# Designing a minibinder against thymidylate synthase

The target is thymidylate synthase from an unclassified Synechococcus.

Target sequence: MVDLLPPALADGSGGVSQVLEDRESALQRRRDAEVLLAQFVRGQMTRHYWGHFAASLEDLGLLTGEHLEARVERGDGYSRLWLMPRRGGEAFLADVRLRGDRLERRLCRGDASSAAQGPSLGCPAGWNEFAAEEISNTWN

Starting binder sequence: SLLKLSFDEIYDLEDEAMNKLKKQYDEAKAKGKSKEELEKIKEKMKEVDAIFDKVMDEKAKLN

Backbone model:
């Protein structure tokens, strides 16, 4: 019976305040991840012009934060950065690849539990493509 | 100015500029141009890279 009680909306509850703090933290992690994706895209474009895509964030001089695990994939004519949350939540992808002799870029975000990894075109199923615009920041 | 463009448009402009310079470099190398001539092309590529670094930094601050 106790487990069936609706969440209290009473003023003394910490639930509403905690929900707002969690949302703000998630939005900040999203902003930080999107900056890192943009840095990855730029770094890989530069590395491509001077030879080859880099194989790691370390080769690009980039670091991920403590909340995300980074994995770089490099294949024939492409590179990807996966940013996966260590404790669940939102995940991110940057894809830089050659189409002809021009570079194409794709940024994706979605739920880590629905990520399908491997060489594929486009965002994972259920994920959203986004642009690194001022309107694309986290407040929808 | 470039700050009015989207990030994707700015990326496309850099890619276009750098591709042209890379093609110039490859052509000069195939023609046996001197190391000094090849280095001048690489210096132009560094200048373009630095310009777009500044543009991307400034655009990120506008968010």
């Amino acid at each position: 019976m106790v487990d069936l009680l609706p969440p209290a909306l009473a003023d003394g509850s910490g639930g509403v305040s905690q929900v707002l703090e969690d949302r703000e933290s998630a939005l900040q992690r999203r902003r930080d991840a999107e900056v890192l994706l943009a840095q990855f895209v730029r770094g890989q474009m530069t590395r491509h012009y001077w030879g080859h895509f880099a194989a790691s964030l370390e080769d690009l001089g980039l670091l991920t934060g403590e909340h995300l695990e980074a994995r770089v994939e490099r294949g024939d004519g492409y590179s990807r950065l996966w940013l996966m949350p260590r404790r669940g939540g939102e995940a991110f992808l940057a894809d830089v690849r050659l189409r002809g002799d021009r570079l194409e870029r794709r940024l994706c975000r979605g739920d880590a539990s629905s990520a399908a990894q491997g060489p594929s075109l486009g965002c994972p199923a259920g994920w959203n493509e986004f642009a690194a615009e001022e309107i694309s920041n986290t407040w929808n | 100015s470039l700050l009015k463009l989207s990030f994707d448009e700015i990326y496309d402009l850099e890619d276009e500029a750098m591709n042209k310079l890379k093609k110039q470099y490859d052509e000069a190398k195939a023609k046996g141009k001197s190391k000094e001539e090849l280095e001048k092309i690489k210096e132009k590529m560094k200048e373009v890279d630095a310009i777009f670094d500044k543009v991307m930094d400034e655009k990120a601050k506008l968010n």

All structures and binding effects here are predicted by computation, and none is measured.

## The first helix and the binder's ends

Relative to the reference (the best design so far, here the starting binder), would S6→Y with K22→L be expected to raise or lower binding?

Prediction: Lower it sharply, most likely. In the reference, the binder's S6 hydrogen-bonds to the target's E133, and its K22 lies against the target's Y49. The variant has no reliable placement on the target. Tyrosine may be too bulky to replace serine, or leucine too short to replace lysine, but the two effects cannot be separated.

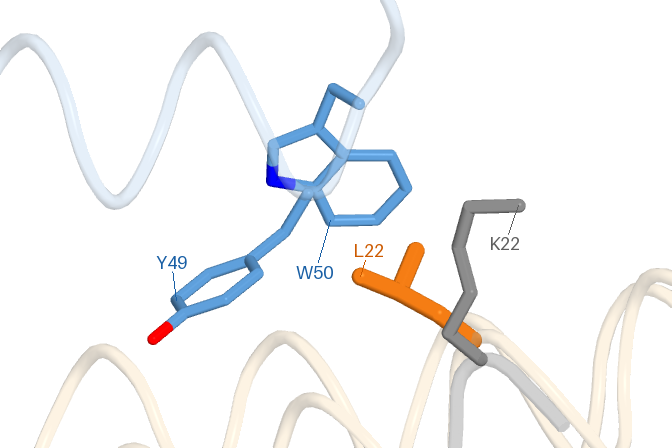
K22→L near the target's Y49 and W50, overlaid on the earlier pose, with the old side chain gray, the new one orange and target residues blue. Only one of the repeated predictions is pictured each time, with dashes for its possible hydrogen bonds; the description keeps to bonds found in a majority of the models.

Is Y11→G likely to strengthen binding?

Prediction: No, it probably weakens it greatly. Y11, on the binder's first helix, covers the target's V41, M45 and R105, and without it no dependable pose emerges. Glycine removes the ring that shields this partly hydrophobic patch and may also loosen the helix.

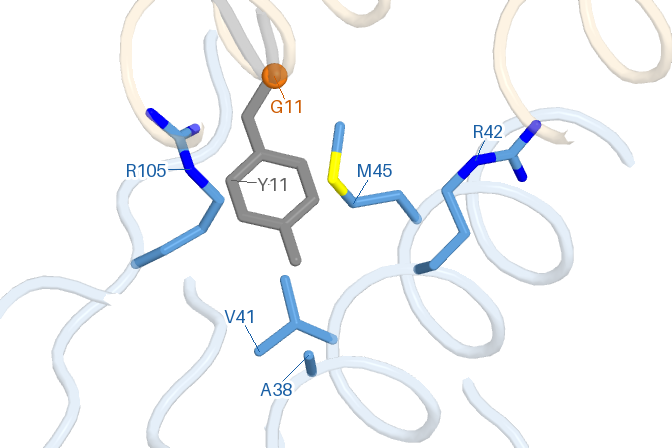
Y11→G overlaid on the earlier pose, by the target's A38, V41, R42, M45 and R105.

Is E16→V with N63→Q harmful or helpful to the complex?

Prediction: Harmful. The binder's E16 only grazes the target's R102, and its terminal N63 only brushes the target's E133, yet the variant's pose is uncertain. Losing a negative charge near an arginine might matter, but such faint contacts explain little.

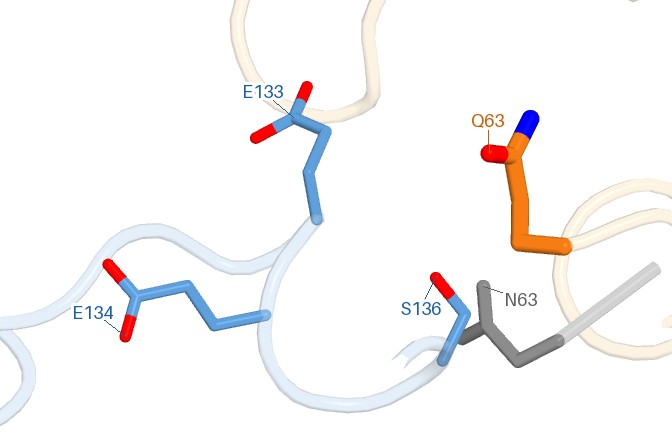
N63→Q near the target's E133, E134 and S136.

Where does the K29→E variant land relative to the reference?

Prediction: On par. Neither lysine nor glutamate at this first-helix position keeps in contact with the target, which probably explains why the charge can be reversed. The binder's F7 gains a contact with the target's S136, without evident benefit. The starting design remains the reference.

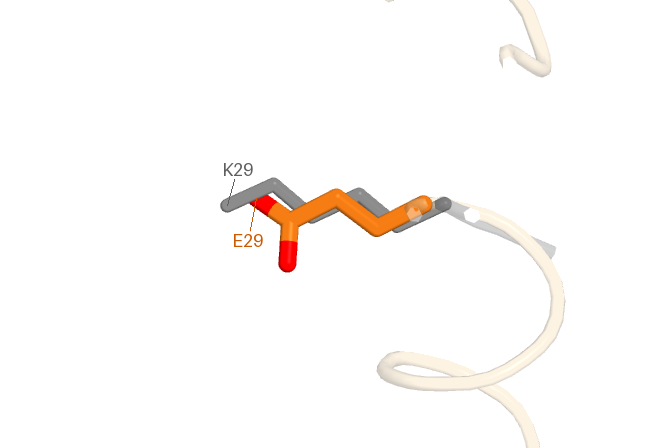
K29→E, with no target residue close enough to show.

## The target's R42 and the binder's second helix

Would E14→Q with F52→E be expected to raise or lower binding?

Prediction: Lower it a great deal, most likely. The binder's E14 forms a salt bridge with the target's R42, which F52 on the second helix just reaches. The variant cannot be placed with confidence. Glutamine gives up the bridging charge, while glutamate replaces a ring that may help hold the binder's helices together. Either could be responsible.

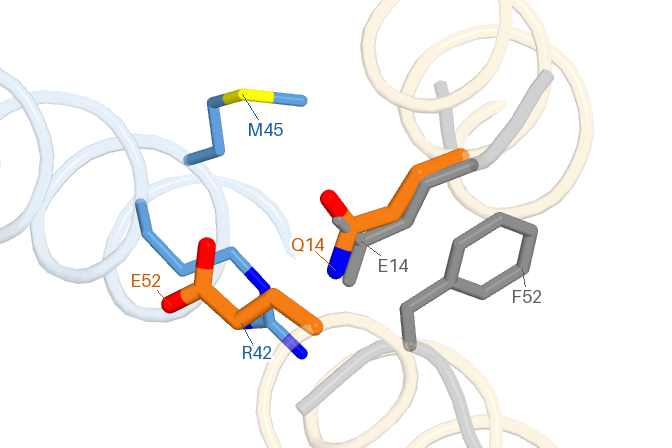
E14→Q and F52→E overlaid on the earlier pose, beside the target's R42 and M45.

Is L62→Q likely to strengthen binding?

Prediction: No, probably neutral. Position 62, at the end of the binder's second helix, has no lasting target contact with either side chain, so the interface seems indifferent to its polarity. The mutation is not kept.

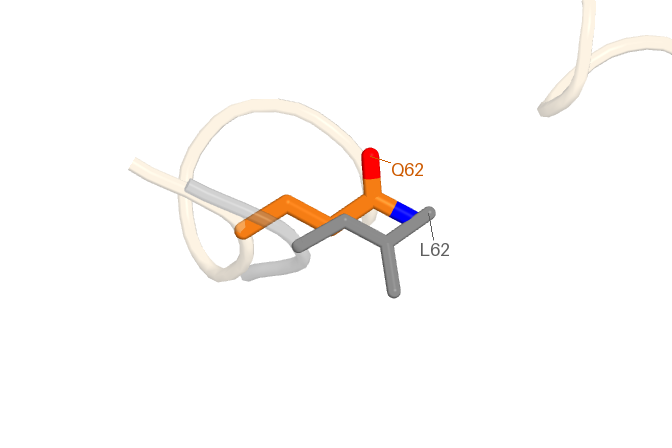
L62→Q, with the old binder overlaid on the new pose and no target residue near enough to draw.

Is D53→N harmful or helpful to the complex?

Prediction: Very helpful. Asparagine keeps the shape of aspartate but drops its charge, and the salt bridge from binder position 53 to the target's R42 fades to a glancing contact. Elsewhere, the binder's D8 gains a salt bridge with the target's R105. A small shift in how the binder sits might contribute, but the local contacts do not explain the gain. This variant becomes the reference.

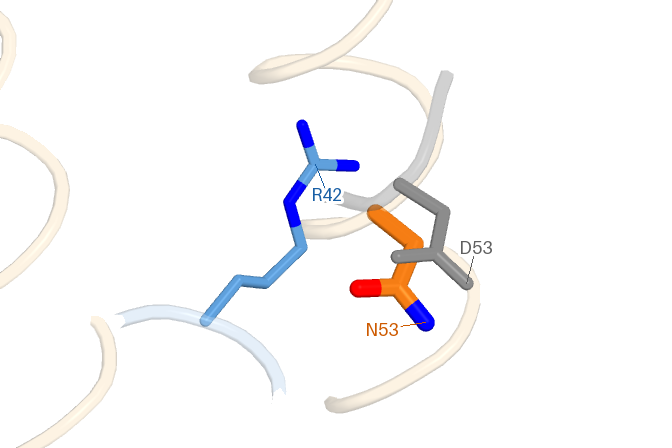
D53→N beside the target's R42.

## The target's A132–E133 patch and the binder's tail

Where does the variant with F7→W and E14→P land relative to the reference?

Prediction: Far below it. In this reference, the binder's F7 rests on the target's A132 and E133, with a backbone hydrogen bond to E133, and its E14 lies against the target's Y49. The variant finds no convincing pose. Proline in mid-helix breaks backbone hydrogen bonding, and tryptophan may crowd its site, but neither is tested alone.

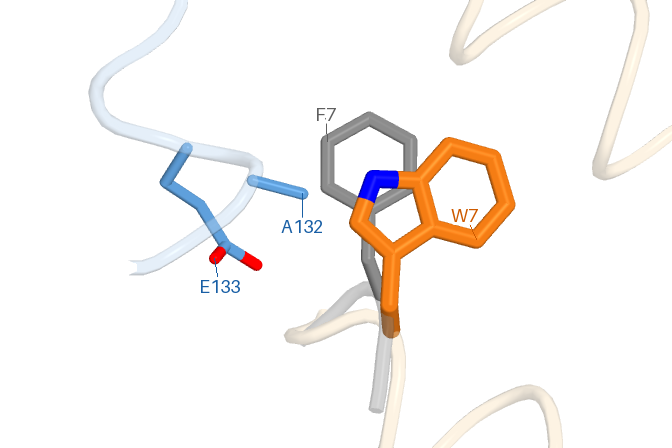
F7→W overlaid on the earlier pose, near the target's A132 and E133.

Would F7→L be expected to raise or lower binding?

Prediction: Lower it considerably, most likely. Leucine still reaches the target's A132 but loses both the packing and the backbone hydrogen bond with E133. The binder's S6, D8 and D49 pick up contacts, while hydrogen bonds from its N19 to the target's D101 backbone and from its D49 to the target's T46 disappear. A flat ring seems to seat this end of the helix better than a smaller, branched side chain.

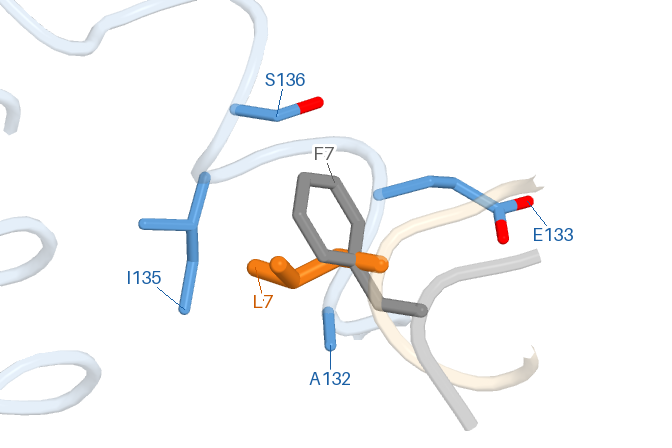
F7→L among the target's A132, E133, I135 and S136.

Is K61→R likely to strengthen binding?

Prediction: No, it probably weakens it. The mutation preserves the positive charge near the end of the binder's second helix, and neither side chain touches the target consistently. The contacts offer no explanation for the drop.

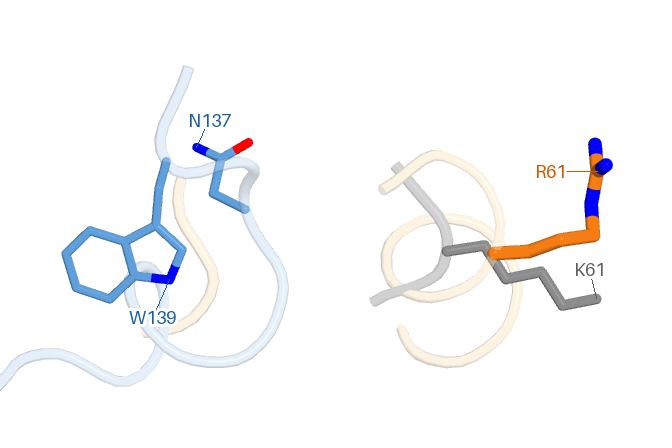
K61→R near the target's N137 and W139.

## The target's Y49 and W50 and neighboring sites

Is K46→R with D49→Q harmful or helpful to the complex?

Prediction: Helpful. On the binder's second helix, R46 lies against the target's W50 as K46 did. The binder's Q49 keeps the hydrogen bond that D49 made to the target's T46, and now also hydrogen-bonds to W50 and packs against it. Glutamine's extra reach may supply these contacts, and arginine's flat, charged tip generally suits an aromatic ring. The gain belongs to the pair, and both are carried into the new reference.

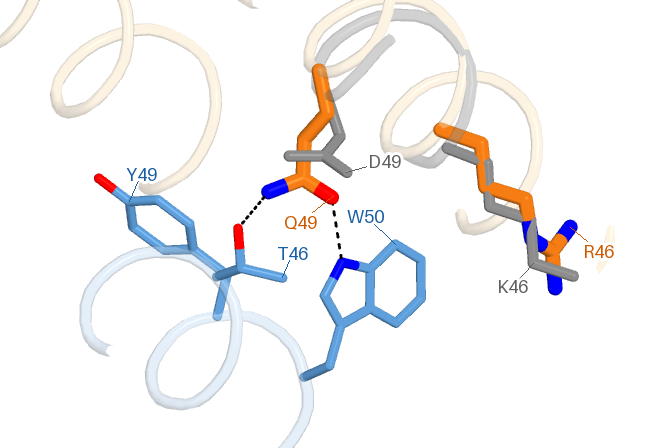
D49→Q and K46→R by the target's T46, Y49 and W50.

Where does the variant with Y11→D and D15→S land relative to the reference?

Prediction: Far below it. The binder's Y11 spans the target's V41, R42, M45 and R105. One turn along, its D15 forms a salt bridge with the target's R102, packs against R102 and L103, and hydrogen-bonds to Y49 and the L103 backbone. No trustworthy pose survives. Aspartate is a poor substitute for a ring on a hydrophobic patch, and serine lacks the charge and reach of D15, so both mutations may contribute.

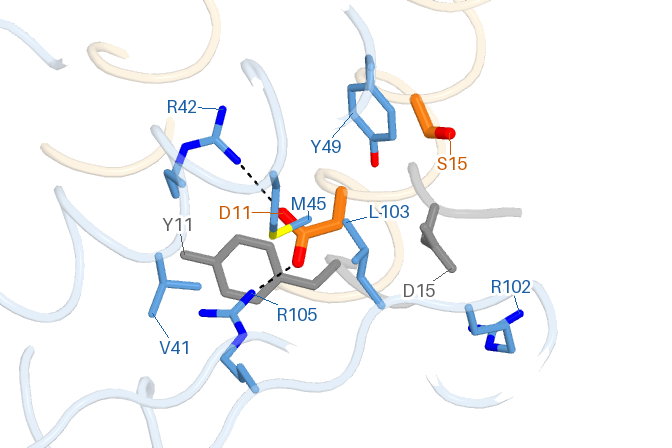
Y11→D and D15→S amid the target's V41, R42, M45, Y49, R102, L103 and R105.

With R46 and Q49 now in the binder, would F7→L be expected to raise or lower binding?

Prediction: Lower it, most likely, though less steeply than before. Leucine now touches the target's A132, E133 and W139, and the binder's K23 gains a contact with the target's D101. The backbone hydrogen bond to E133 is again lost, suggesting that extra packing cannot make up for the way phenylalanine positions the helix.

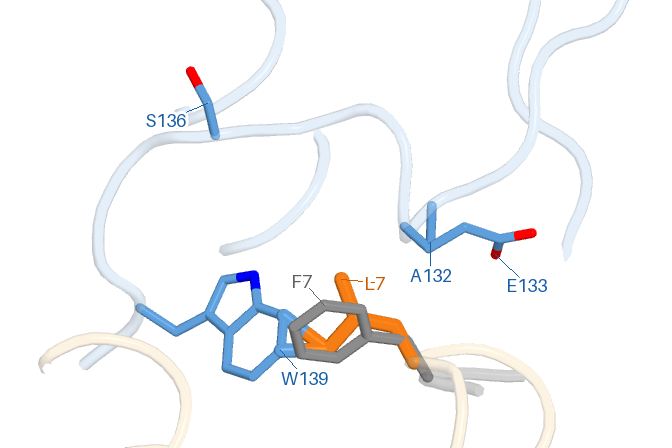
F7→L near the target's A132, E133, S136 and W139.

Is E14→R with Q49→L likely to strengthen binding?

Prediction: No, it probably weakens it severely. Here the binder's E14 forms a salt bridge with the target's R42, and its Q49 hydrogen-bonds to the target's T46 and W50. The variant has no credible pose. Arginine would set one positive charge against another, and leucine's side chain cannot form hydrogen bonds, though their shares of the loss are unknown.

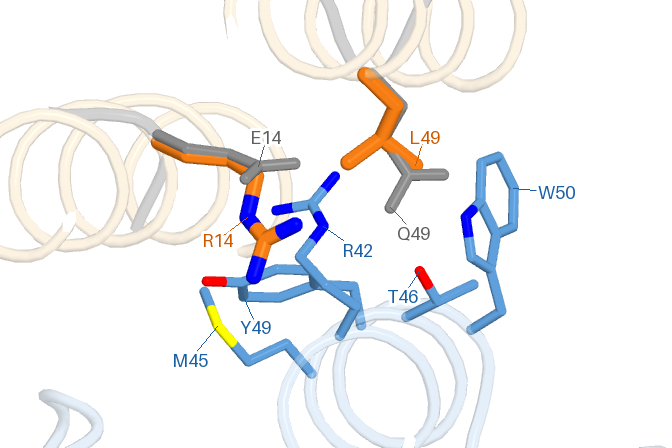
E14→R and Q49→L overlaid on the earlier pose, by the target's R42, M45, T46, Y49 and W50.

## Along the binder's two helices

Is N53→D harmful or helpful to the complex?

Prediction: Helpful. Restoring the binder's aspartate turns a hydrogen bond with the target's R42 into a salt bridge, and this variant becomes the reference. The opposite mutation helped earlier, so neither residue is always preferable. One possibility is that charge at 53 pays off once the neighboring D49, a turn away, has become neutral glutamine, although position 46 has changed too.

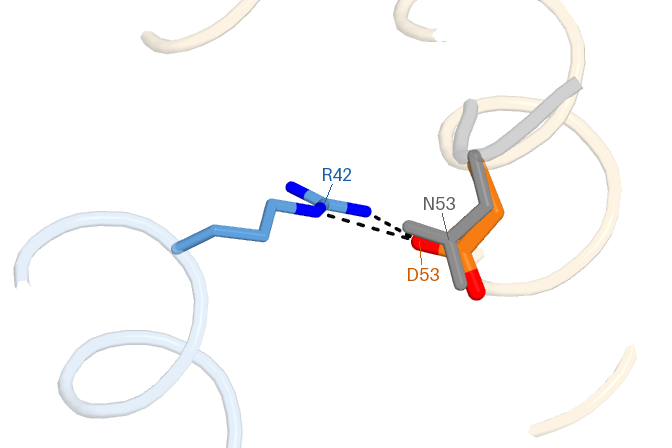
N53→D beside the target's R42.

Where does the Q49→A variant land relative to the reference?

Prediction: Far below it. The binder's Q49 packs against the target's W50 and hydrogen-bonds to it, whereas alanine loses both contacts and merely skims the target's R42. This single mutation shows that position 49 matters in the model, probably because a long, polar side chain can reach W50. It does not tell us how much R46 adds.

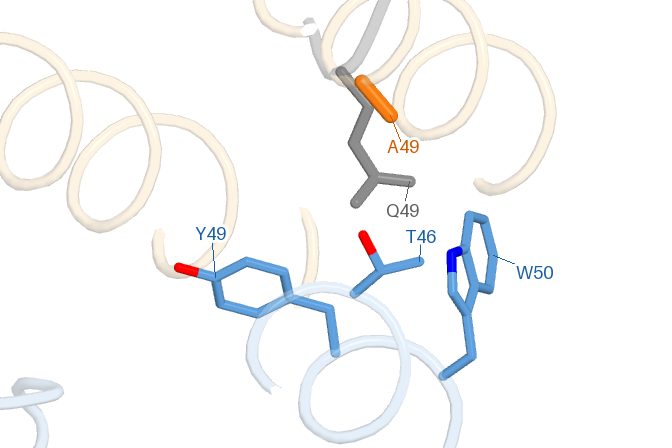
Q49→A by the target's T46, Y49 and W50.

Would Q24→K be expected to raise or lower binding?

Prediction: Neither; it would likely leave binding unchanged. Position 24 on the binder's first helix stays clear of the target with either residue. A backbone hydrogen bond appears between the binder's N63 and the target's N140, with no apparent benefit, and the mutation is not kept.

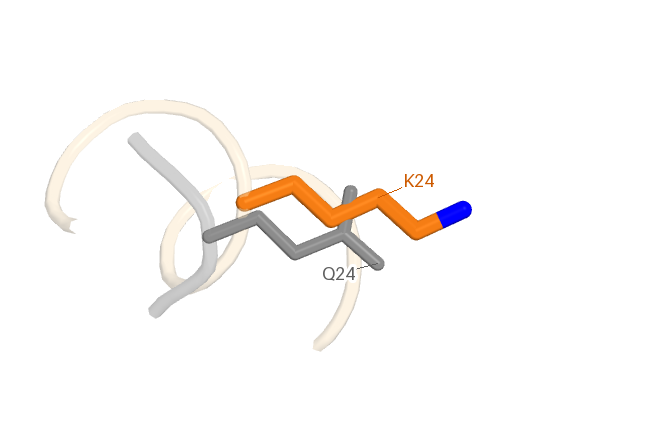
Q24→K, with no target residue close enough to show.

## What this target wants from a binder

The best design is the reference reached with N53→D. Because position 53 is back where it began, it differs from the start only by K46→R and D49→Q. It is predicted to bind far better than the start, with a confidently modelled interface.

Final binder sequence: SLLKLSFDEIYDLEDEAMNKLKKQYDEAKAKGKSKEELEKIKEKMREVQAIFDKVMDEKAKLN

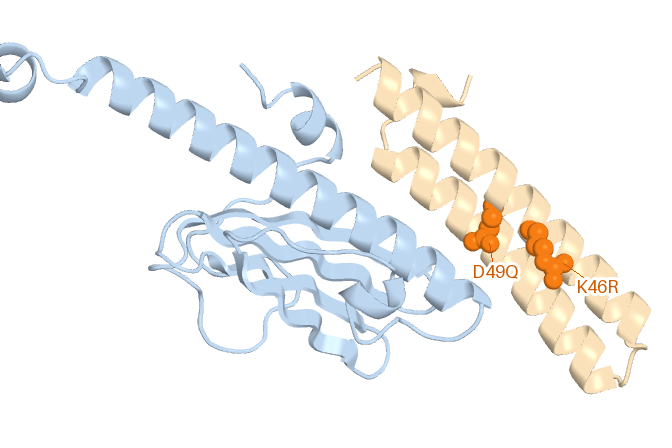
The final complex, with the target pale blue, the binder pale orange and side chains that differ from the start as orange spheres.

On the binder's first helix, the predictions favor two aromatic anchors: F7 on the target's A132 and E133, and Y11 across the target's V41, R42, M45 and R105. Acidic binder residues meet the target's arginines, with D8 and D12 pairing with R105, E14 with R42, and D15 with R102. These acids are never mutated alone, so their individual importance is inferred from their contacts. The binder's M18 adds packing on the target's Y49, and its N19 hydrogen-bonds to the target's D101 backbone.

On the second helix, the predictions favor long side chains around the target's W50, supplied by the binder's K42, M45, R46 and Q49. The evidence is strongest for glutamine at 49, which both packs and hydrogen-bonds. With R46 and Q49 present, aspartate is favored at binder position 53, facing the target's R42.

The predictions argue against shrinking the binder's F7, Y11 or Q49 and, less directly, against proline or a positive charge at 14. Binder positions 24, 29 and 62 tolerate the mutations tried, but the predicted loss with K61→R shows that a position without steady target contact is not always free to change.